The starting design is a nanobody of 124 residues, set against a DUF4258 domain-containing protein from Neisseria polysaccharea. Every effect reported here rests on how a predicted structure is rated, so structures and outcomes alike are computed, not measured.

Target sequence: MYHNDTLQGGEMTKQEIIRQIRQAAASGKILYTQHAIERMQQREISRLMVVQCLLAGTSTRPAFHNTAHQTYECRISHYAAGTNYDVVAAISPQRPDAIIVTVINTDDRD

Starting nanobody: QVQLVESGGGLVQPGGSLRLSCAASGFTISRYNVAWFRQAPGKEREGVSWLRNGDGSTTYVDSVKDRFTISRHNANNTVYLQMNMLKPEDTAIYYCAASRDDFVGDFQAAYDYWGQGTQVTVSS

Predicted complex (target, then binder):
């Protein structure tokens, strides 16, 4: 329904969200949830791969505003170390850091 | 072509019932966690009900608990949301979403596939 460049029900545009995610990654301000760390181990996606994805990845999916967490979420795709993978990251306009929600290996999708 | 298609929405009086369908094509729905979300006029999209891939357990937000039932029919690759005792506050566009990961709850960006939505209107 919505184009990749639109935000579902929020104040920030997708371009602004991605820009802030990249700024967080470039300045090393990345926080990992326990869930994200577990998935990174399970799916063999390293912290370096996460950083590479946030800096250079592409996003073709809609971004979302999460009012319960007061964040904006984006799913970004990248290829590195022989793996296609996505990183789901969240930011708040009031904070400099990006929070890694999860990682997804996309090589073997149905 | 991977696709989720919702159907079964419509206009219904308060106290009535509707059964929404979420038909999957291009993938096997039983291998995915499935959620229903809804978006009321002027509001953000919110989670309503979840069906987990593993143990098949179900979760509901409090406002729909005991009125809504999520279920899966593997033979037709479809997930349903049975909605009973409908109230005007249930008026919304209802979307189904599927995630191959474990439970991702309200993190909409983590779902792999989304349907286009089906309108439910509860009004006299």
């Amino acid at each position: 329904m919505y184009h990749n460049d639109t935000l579902q029900g929020g104040e920030m545009t997708k371009q602004e969200i991605i820009r802030q995610i990249r700024q967080a990654a470039a300045s090393g301000k990345i926080l990992y949830t326990q869930h994200a760390i577990e998935r990174m181990q399970q799916r063999e996606i390293s912290r370096l791969m996460v950083v590479q994805c946030l800096l250079a990845g592409t996003s073709t999916r809609p971004a979302f505003h999460n009012t319960a967490h007061q964040t904006y979420e984006c799913r970004i795709s990248h290829y590195a170390a022989g793996t296609n993978y996505d990183v789901v990251a969240a930011i708040s306009p009031q904070r400099p850091d990006a929070i890694i929600v999860t990682v997804i290996n996309t090589d073997d999708r149905d | 072509q991977v696709q989720l298609v919702e159907s079964g929405g419509g206009l219904v009086q308060p106290g009535g019932s509707l059964r929404l369908s979420c038909a999957a094509s291009g993938f096997t729905i039983s291998r995915y966690n499935v959620a229903w979300f809804r978006q009321a006029p002027g509001k953000e999209r919110e989670g309503v009900s979840w069906l987990r891939n593993g143990d098949g357990s179900t979760t509901y937000v409090d406002s729909v608990k005991d009125r809504f039932t999520i279920s899966r029919h593997n033979a037709n690759n479809t997930v349903y949301l049975q909605m009973n005792m409908l109230k005007p506050e249930d008026t919304a566009i209802y979307y189904c979403a599927a995630s191959r990961d474990d439970f991702v709850g309200d993190f909409q960006a983590a779902y792999d596939y989304w349907g286009q939505g089906t309108q439910v209107t509860v009004s006299s």

Numbering runs sequentially along each chain, not by an antibody scheme. The nanobody sits mainly on its CDR3 loop. Its residues 108 to 112 make backbone hydrogen bonds with target Glu73, Arg75 and Arg61, while its Phe107 rests against target His69, Glu73 and Val101. Binder Asp101, Asp102 and Asp112 form salt bridges with target Arg43, Arg39 and Arg75, respectively. Outside that loop, binder Arg31 pairs with target Asp110, and framework Glu44 and Trp114 meet target His65 and Phe64.

Each trial mutates the working design, the best binder so far, and is judged against it.

## Trial 1

Q: Is predicted binding gained or reduced with p.Asp101Ser and p.Tyr113Lys in CDR3?

A: Reduced, sharply. Binder Asp101 pairs with target Arg43, whereas Tyr113 has no steady partner. The variant cannot be placed reliably, so its contacts are unknown. Removing an acid and adding a base plausibly suits this arginine-rich surface poorly. Neither mutation is kept.

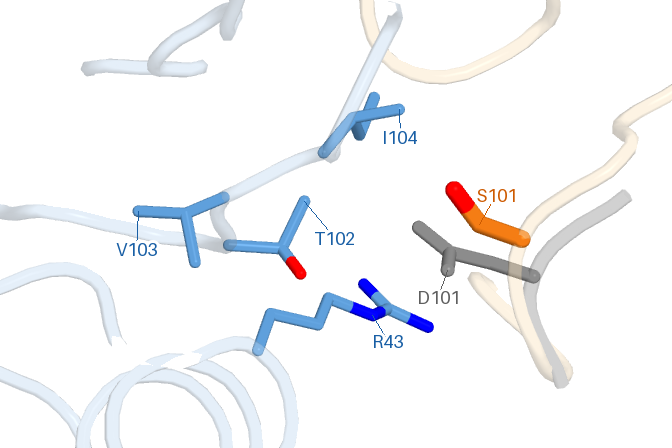
Binder p.Asp101Ser near target Arg43 and Thr102, with the old side chain gray, the new one orange and target residues blue. Here and below, any dashes link polar atoms that lie close in one sampled model; the text follows the consensus of the predictions, so the two can differ.

## Trial 2

Q: If p.Phe107Arg and p.Ala110Glu went into CDR3, would the modelled complex be more or less stable?

A: Less stable. Binder position 107 leaves target His69, Glu73 and Val101 for His35, bringing a positive charge close to target Arg39. Binder Glu110 gains salt bridges to target Arg39 and Arg43, but the backbone bond to Arg75 goes. The pose shifts, and binder Gln108 loses target Phe64 and Glu73. The new charge pairs apparently cannot repay that disruption, and we drop both mutations.

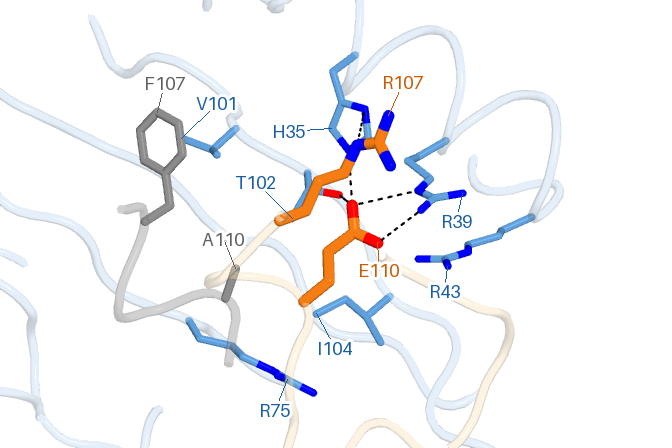
Binder p.Ala110Glu and p.Phe107Arg with target His35, Arg39, Arg43 and Arg75.

## Trial 3

Q: Going by the prediction, should p.Asp102Asn with p.Asp112Asn be avoided?

A: Yes, predicted binding drops steeply. These CDR3 aspartates form salt bridges with target Arg39 and Arg75. Asparagine keeps their size but removes their charge, and no dependable pose emerges. We discard the pair without knowing which loss matters more.

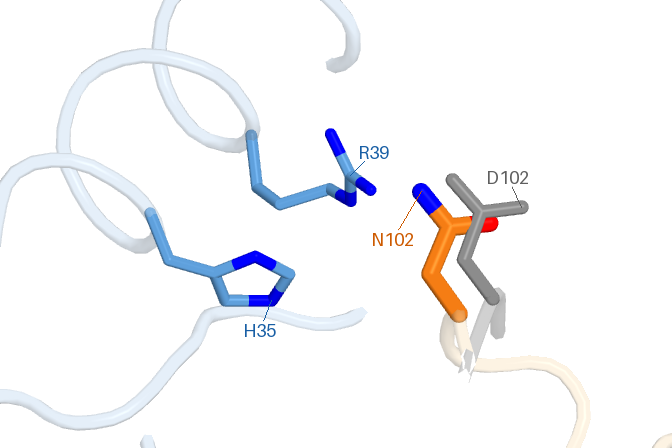
Binder p.Asp102Asn, laid onto the earlier design's pose, beside target His35 and Arg39.

## Trial 4

Q: Are p.Thr28Arg and p.Arg31Tyr, in CDR1, harmful or helpful to the modelled complex?

A: Neither; roughly neutral. Binder Thr28 grazes target Asp110 and binder Arg31 forms a salt bridge with it, while neither replacement holds a steady contact. That bridge to a loop at the target's tail therefore seems dispensable. The working design stays as it is.

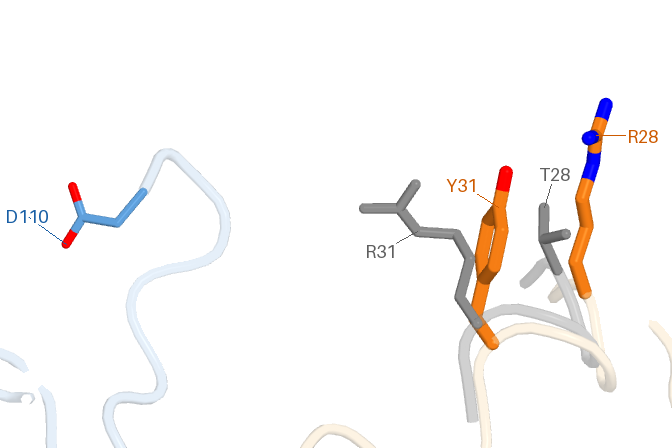
Binder p.Arg31Tyr and p.Thr28Arg with target Asp110.

## Trial 5

Q: Suppose we are deciding whether to order the CDR3 variant with p.Gln108Phe and p.Asp112Glu. Is it predicted to bind better or worse?

A: Worse, so we pass. Binder Phe108 keeps the packing on target Phe64 and the backbone bond to Glu73, and adds Asn66. Binder Glu112 retains the links to target Arg61 and Arg75. The contacts do not explain the decline.

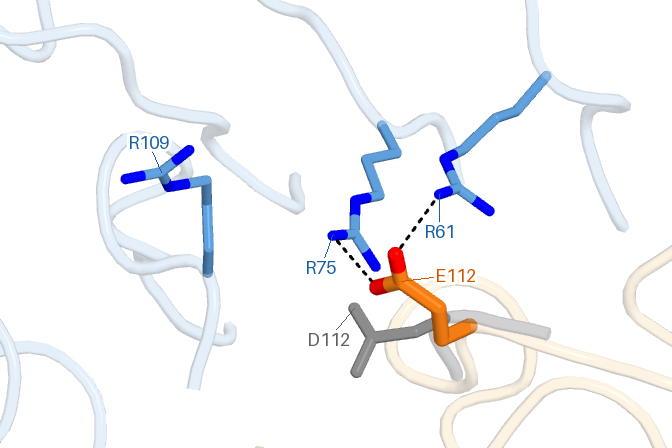
Binder p.Asp112Glu with target Arg61, Arg75 and Arg109.

## Trial 6

Q: Briefly, what do p.Tyr32His in CDR1 and p.Asp112Glu in CDR3 do to predicted binding?

A: They impair it severely. Binder position 32 loses a faint touch on target Asp110. Binder Glu112 keeps its backbone bond to target Arg61 but now lacks the Arg75 salt bridge, and binder Trp114 leaves target Phe64. Glutamate's extra carbon may make the bridge less dependable, though His32 could contribute. Both are set aside.

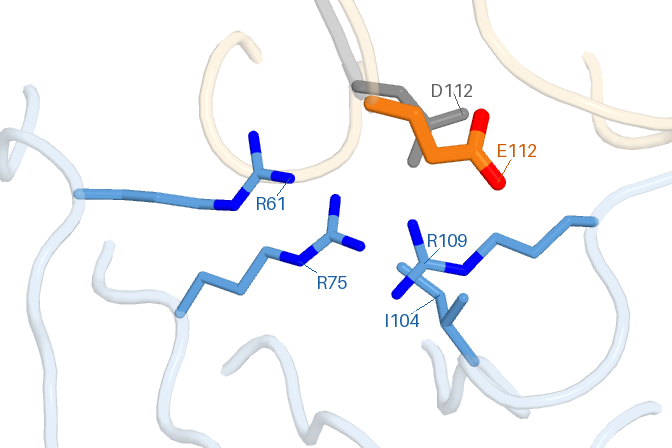
Binder p.Asp112Glu with target Arg61, Arg75, Ile104 and Arg109.

## Trial 7

Q: Is computed binding gained or reduced with p.Arg31Lys in CDR1 and p.Tyr111Asp in CDR3?

A: Greatly reduced, with no trustworthy pose, and neither stays. Trial 4 tolerated losing binder Arg31, so suspicion falls on Tyr111, whose backbone bonds to target Arg61 and Arg75. Aspartate might seem a natural partner for arginines, but the ring may be needed to hold that backbone in place.

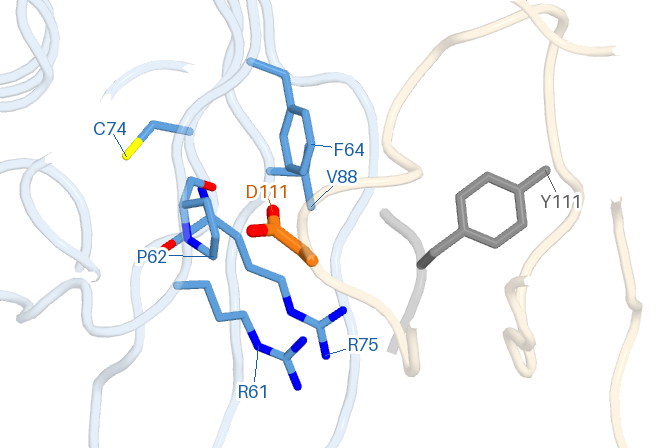
Binder p.Tyr111Asp, laid onto the earlier design's pose, near target Arg61, Phe64 and Arg75.

## Trial 8

Q: With p.Phe103Glu and p.Gln108Leu in CDR3, would the predicted complex be more or less stable?

A: More stable. Binder Phe103 has no steady contact, while Glu103 brushes target His35 and Arg39. Binder Leu108 preserves the packing on target Phe64 and the backbone bond to Glu73. Binder Asp102 and Asp106 also gain hydrogen bonds to target Arg39 and His69, respectively. An acid near arginine and a nonpolar chain against an aromatic ring both make sense, but we cannot divide the credit. Both enter the working design.

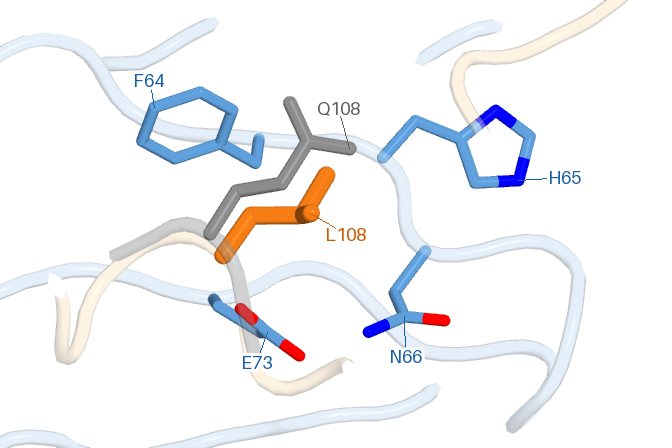
Binder p.Gln108Leu with target Phe64, His65, Asn66 and Glu73.

## Trial 9

Q: Do the predictions advise avoiding p.Glu103Ile with p.Tyr113Arg in CDR3?

A: Yes, computed binding drops. Binder Ile103 still skims target His35 but no longer Arg39, and binder Asp102 loses its backbone bond to that arginine. Binder Arg113, replacing a residue with no steady partner, just reaches target Arg61. As in trial 1, a more positive loop may be the trouble. We keep Glu103 and Tyr113.

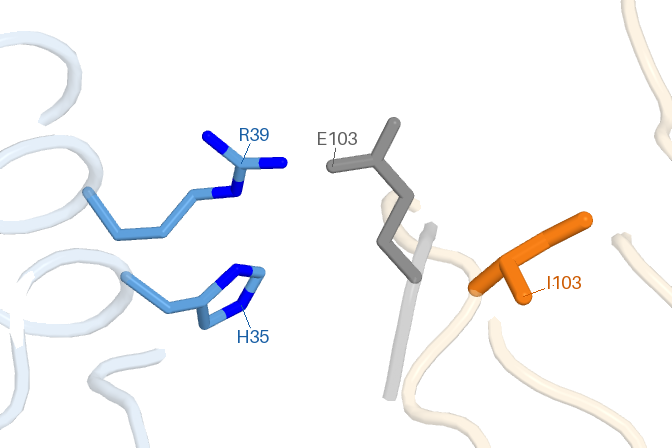
Binder p.Glu103Ile with target His35 and Arg39.

## Trial 10

Q: Are p.Arg100Tyr and p.Tyr111Phe in CDR3 predicted to be harmful or helpful?

A: Neither; about neutral. Binder position 100 trades light contact with target Asp108 and Asp110 for packing on Arg109. Binder Phe111 only grazes target Arg61 and Arg75, as Tyr111 does in the current model, so the hydroxyl appears unnecessary. Neither mutation is adopted.

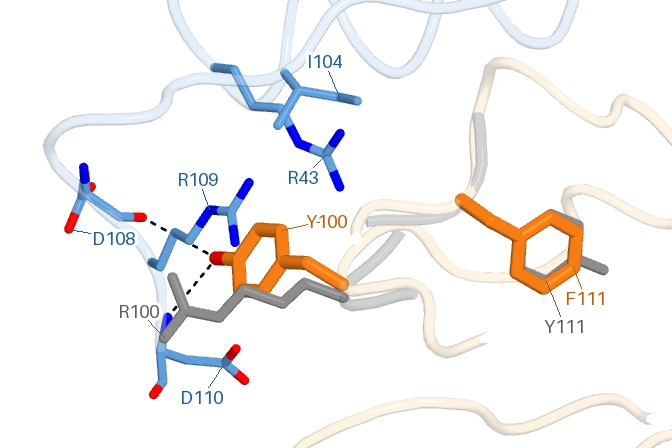
Binder p.Arg100Tyr and p.Tyr111Phe with target Asp108, Arg109 and Asp110.

## Trial 11

Q: Before ordering p.Tyr32Ile in CDR1 with p.Tyr111Ile in CDR3, should we expect better or worse binding?

A: Worse, by the prediction. Binder position 32 gives up its slight contact with target Asp110. Binder Ile111 makes a backbone bond to target Arg61, but binder Ala109 leaves target Phe64, and binder Asp101 and Asp102 lose links to target Arg39. Given trials 7 and 10, an aromatic ring at 111 may support the loop. Both tyrosines stay.

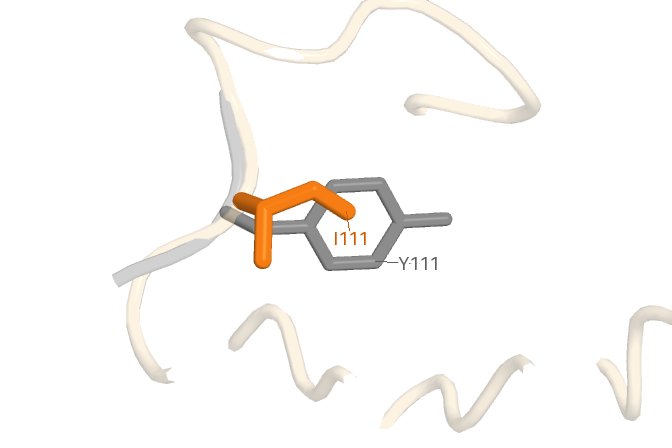
Binder p.Tyr111Ile, with no target residue close enough to be drawn.

## Trial 12

Q: In brief, how do p.Tyr32Arg in CDR1 and p.Asp112Ala in CDR3 affect modelled binding?

A: They impair it badly, leaving no reliable pose. Binder Tyr32 only skirts target Asp110, whereas binder Asp112 bonds to target Arg61 and pairs with Arg75. Alanine cannot form that salt bridge, making it the likelier culprit, although Arg32 adds positive charge too. Neither is retained.

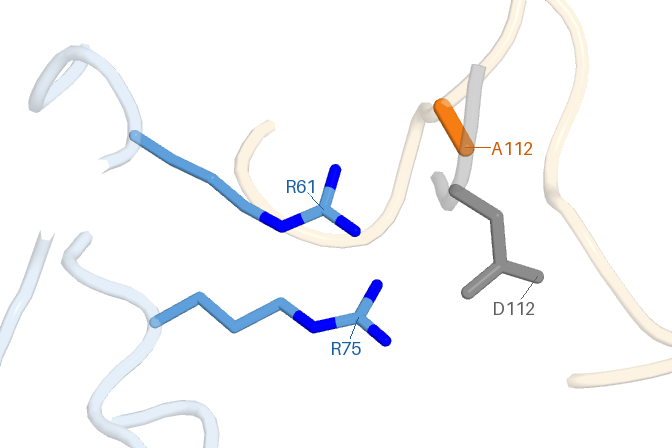
Binder p.Asp112Ala with target Arg61 and Arg75.

## Trial 13

Q: Is predicted binding gained or reduced with p.Tyr32Asp in CDR1 and p.Asp112Asn in CDR3?

A: Reduced. Binder Asp32 loses the marginal contact with target Asp110. Binder Asn112 keeps the backbone bond to target Arg61, but the Arg75 salt bridge becomes a hydrogen bond, and binder Asp102 loses its backbone bond to target Arg39. Together with the glutamate trials, this suggests that position 112 needs both aspartate's charge and its length. We reject the pair.

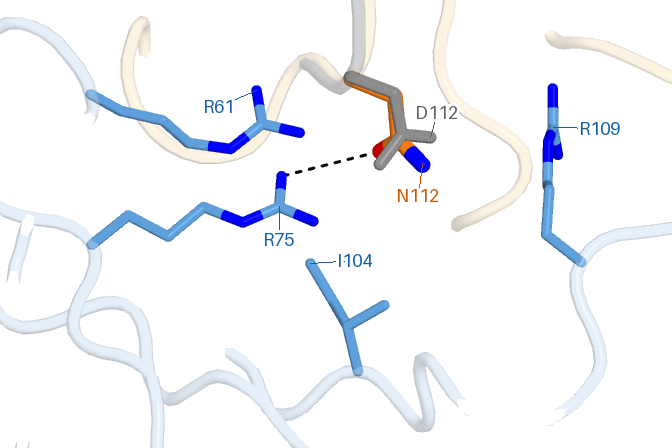
Binder p.Asp112Asn with target Arg61, Arg75 and Arg109.

## Trial 14

Q: If p.Asn33Ala went into CDR1 and p.Ser99Ile into CDR3, would the computed complex be more or less stable?

A: More stable. Neither position steadily touches the target, before or after. Elsewhere, binder Ala109 gains packing on target Cys74 and binder Tyr111 a backbone bond to target Arg61, while binder Asp101 and Asp102 lose some polar links to target Arg43, Thr102 and Arg39. The more nonpolar pair may reshape the base of the loop, but the contacts do not settle the cause. Both join the working design.

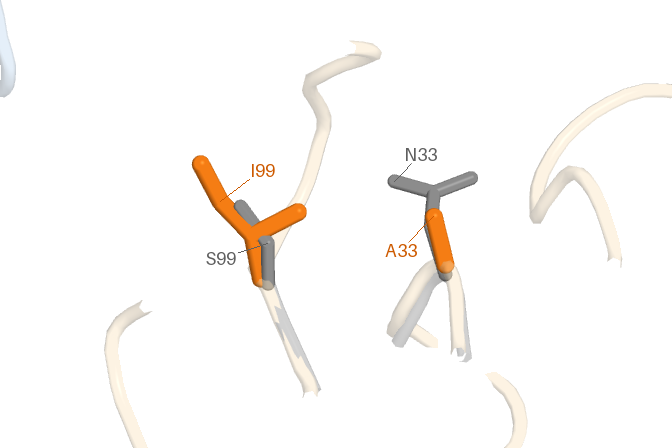
Binder p.Asn33Ala and p.Ser99Ile, with no target residue near enough to be drawn.

## Trial 15

Q: On the modelled evidence, should p.Arg100Leu with p.Leu108Val in CDR3 be avoided?

A: Yes, predicted binding falls. Binder Leu100 still packs on target Arg109, shedding both a like-charge clash there and a salt bridge to Asp110. Binder Val108 keeps target Phe64 and Glu73, but binder Trp114 loses Phe64. Since tyrosine at 100 was tolerated, the shorter valine may be responsible, filling the space beside that ring less well. We carry neither forward.

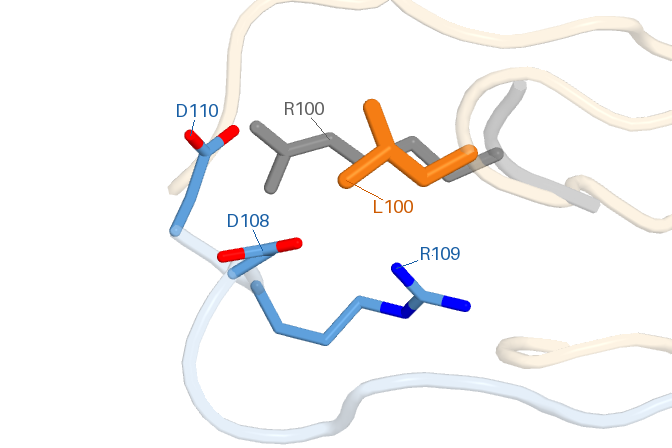
Binder p.Arg100Leu with target Asp108, Arg109 and Asp110.

## Trial 16

Q: Are p.Arg100Lys and p.Ala109Ile in CDR3 harmful or helpful to the predicted complex?

A: Very harmful, and no convincing pose results. Lysine preserves the charge with which binder Arg100 meets target Asp110. Binder Ala109, however, nestles against target Phe64, Glu73 and Cys74 while its backbone bonds to Glu73. A branched side chain probably does not fit there. Both mutations are dropped.

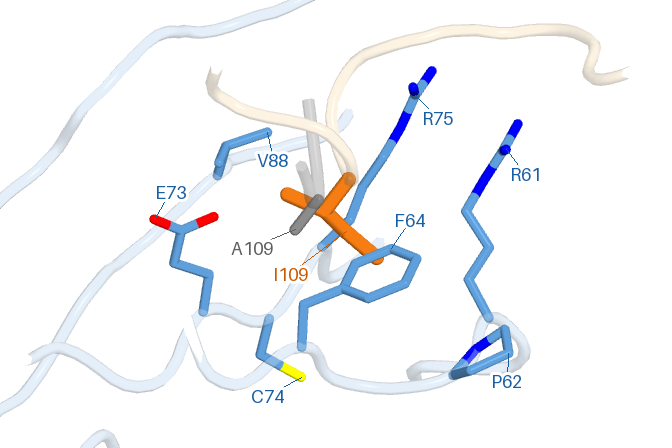
Binder p.Ala109Ile among target Phe64, Glu73, Cys74 and Arg75.

## Trial 17

Q: Suppose we might order the CDR3 variant with p.Asp101Tyr and p.Ala109Leu. Is its predicted binding better or worse?

A: Far worse, and its placement is again uncertain. Binder Asp101, here making a backbone hydrogen bond with target Arg43, becomes bulky and neutral. Leucine, like isoleucine, may crowd the spot that binder Ala109 occupies beside target Phe64 and Cys74. Either could be responsible, and we keep neither.

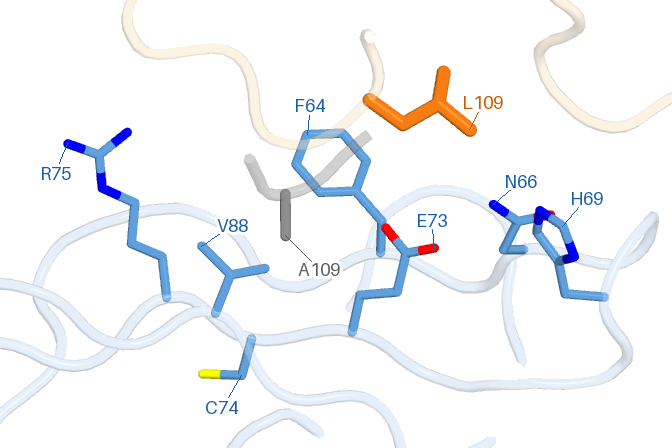
Binder p.Ala109Leu, laid onto the earlier design's pose, near target Phe64, Glu73 and Cys74.

## Trial 18

Q: Briefly, what do p.Gly54Ser in CDR2 and p.Asp102Glu in CDR3 do to computed binding?

A: They improve it. Binder position 54 has no steady contact either way. Binder Asp102 engages target His35, Arg39, Arg43 and Thr102, yet Glu102 holds none of them. Instead, binder Asp101 gains packing on target Arg39 and a hydrogen bond to Thr102, and binder Arg100 escapes the like charge of target Arg109, though binder Asp112 loses a salt bridge to it. The neighboring acid seems to take over, but neither mutation can be credited alone. Both enter the working design.

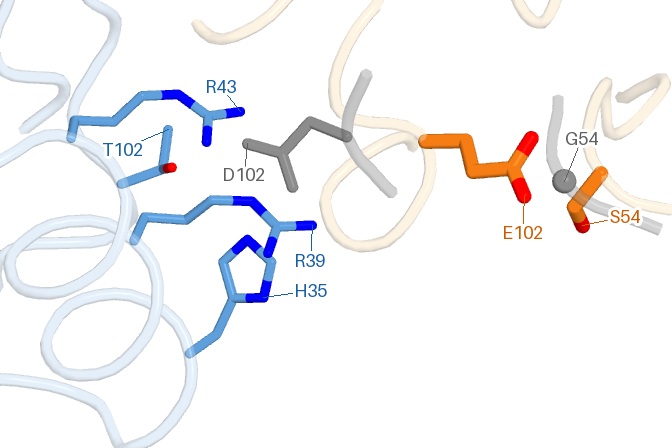
Binder p.Asp102Glu and p.Gly54Ser with target His35, Arg39, Arg43 and Thr102.

## Trial 19

Q: Is modelled binding gained or reduced with p.Asp101Thr and p.Phe107Ser in CDR3?

A: Greatly reduced. Binder Thr101 merely grazes target Arg43, surrendering aspartate's hold on His35, Arg39 and Thr102. Binder Ser107 offers a hydrogen bond to target Glu73 in place of the ring's packing on His69, Glu73 and Val101. Binder Val104 also leaves target His35, Val101 and Thr102. New salt bridges from binder Glu103 and Asp112 evidently do not compensate, and both mutations are discarded.

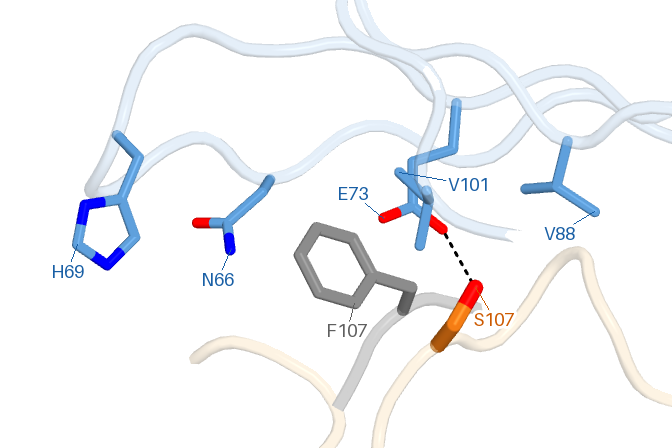
Binder p.Phe107Ser with target His69, Glu73 and Val101.

## The final design

The best design comes from trial 18 and carries p.Asn33Ala, p.Gly54Ser, p.Ser99Ile, p.Asp102Glu, p.Phe103Glu and p.Gln108Leu. It is predicted to bind far better than the start, with a confidently modelled interface.

Final nanobody: QVQLVESGGGLVQPGGSLRLSCAASGFTISRYAVAWFRQAPGKEREGVSWLRNSDGSTTYVDSVKDRFTISRHNANNTVYLQMNMLKPEDTAIYYCAAIRDEEVGDFLAAYDYWGQGTQVTVSS

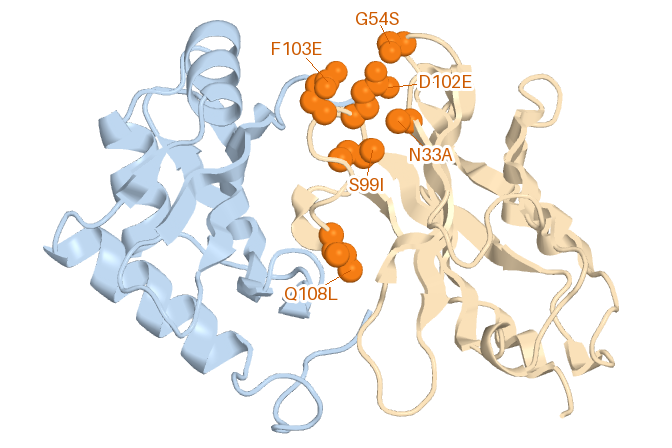
The whole final complex, with the target pale blue, the binder pale orange and side chains that differ from the start as orange spheres.

## What this target wants

The predictions favor a CDR3 whose residues 108 to 112 bond through the backbone to target Glu73 and Arg75, on a strand, and to Arg61. Within that stretch they favor leucine at 108 against target Phe64, small alanines at 109 and 110, an aromatic ring at 111, and aspartate at 112 facing target Arg75. Binder Phe107 and Val104 supply packing around target Val101, with framework Glu44, Arg45 and Trp114 covering target Phe64 and its surroundings.

Toward the target's helical His35 and Arg39, the predictions favor an acidic binder segment, with Asp101 making the salt bridge and glutamates at 102 and 103. CDR1's contact with the target's tail appears optional.

They disfavor bulk at binder position 109, losing the rings at 107 or 111, replacing Asp101 or Asp112, and trading CDR3 acids for positive charge. Because every trial changes two residues, each preference for a single position remains an inference.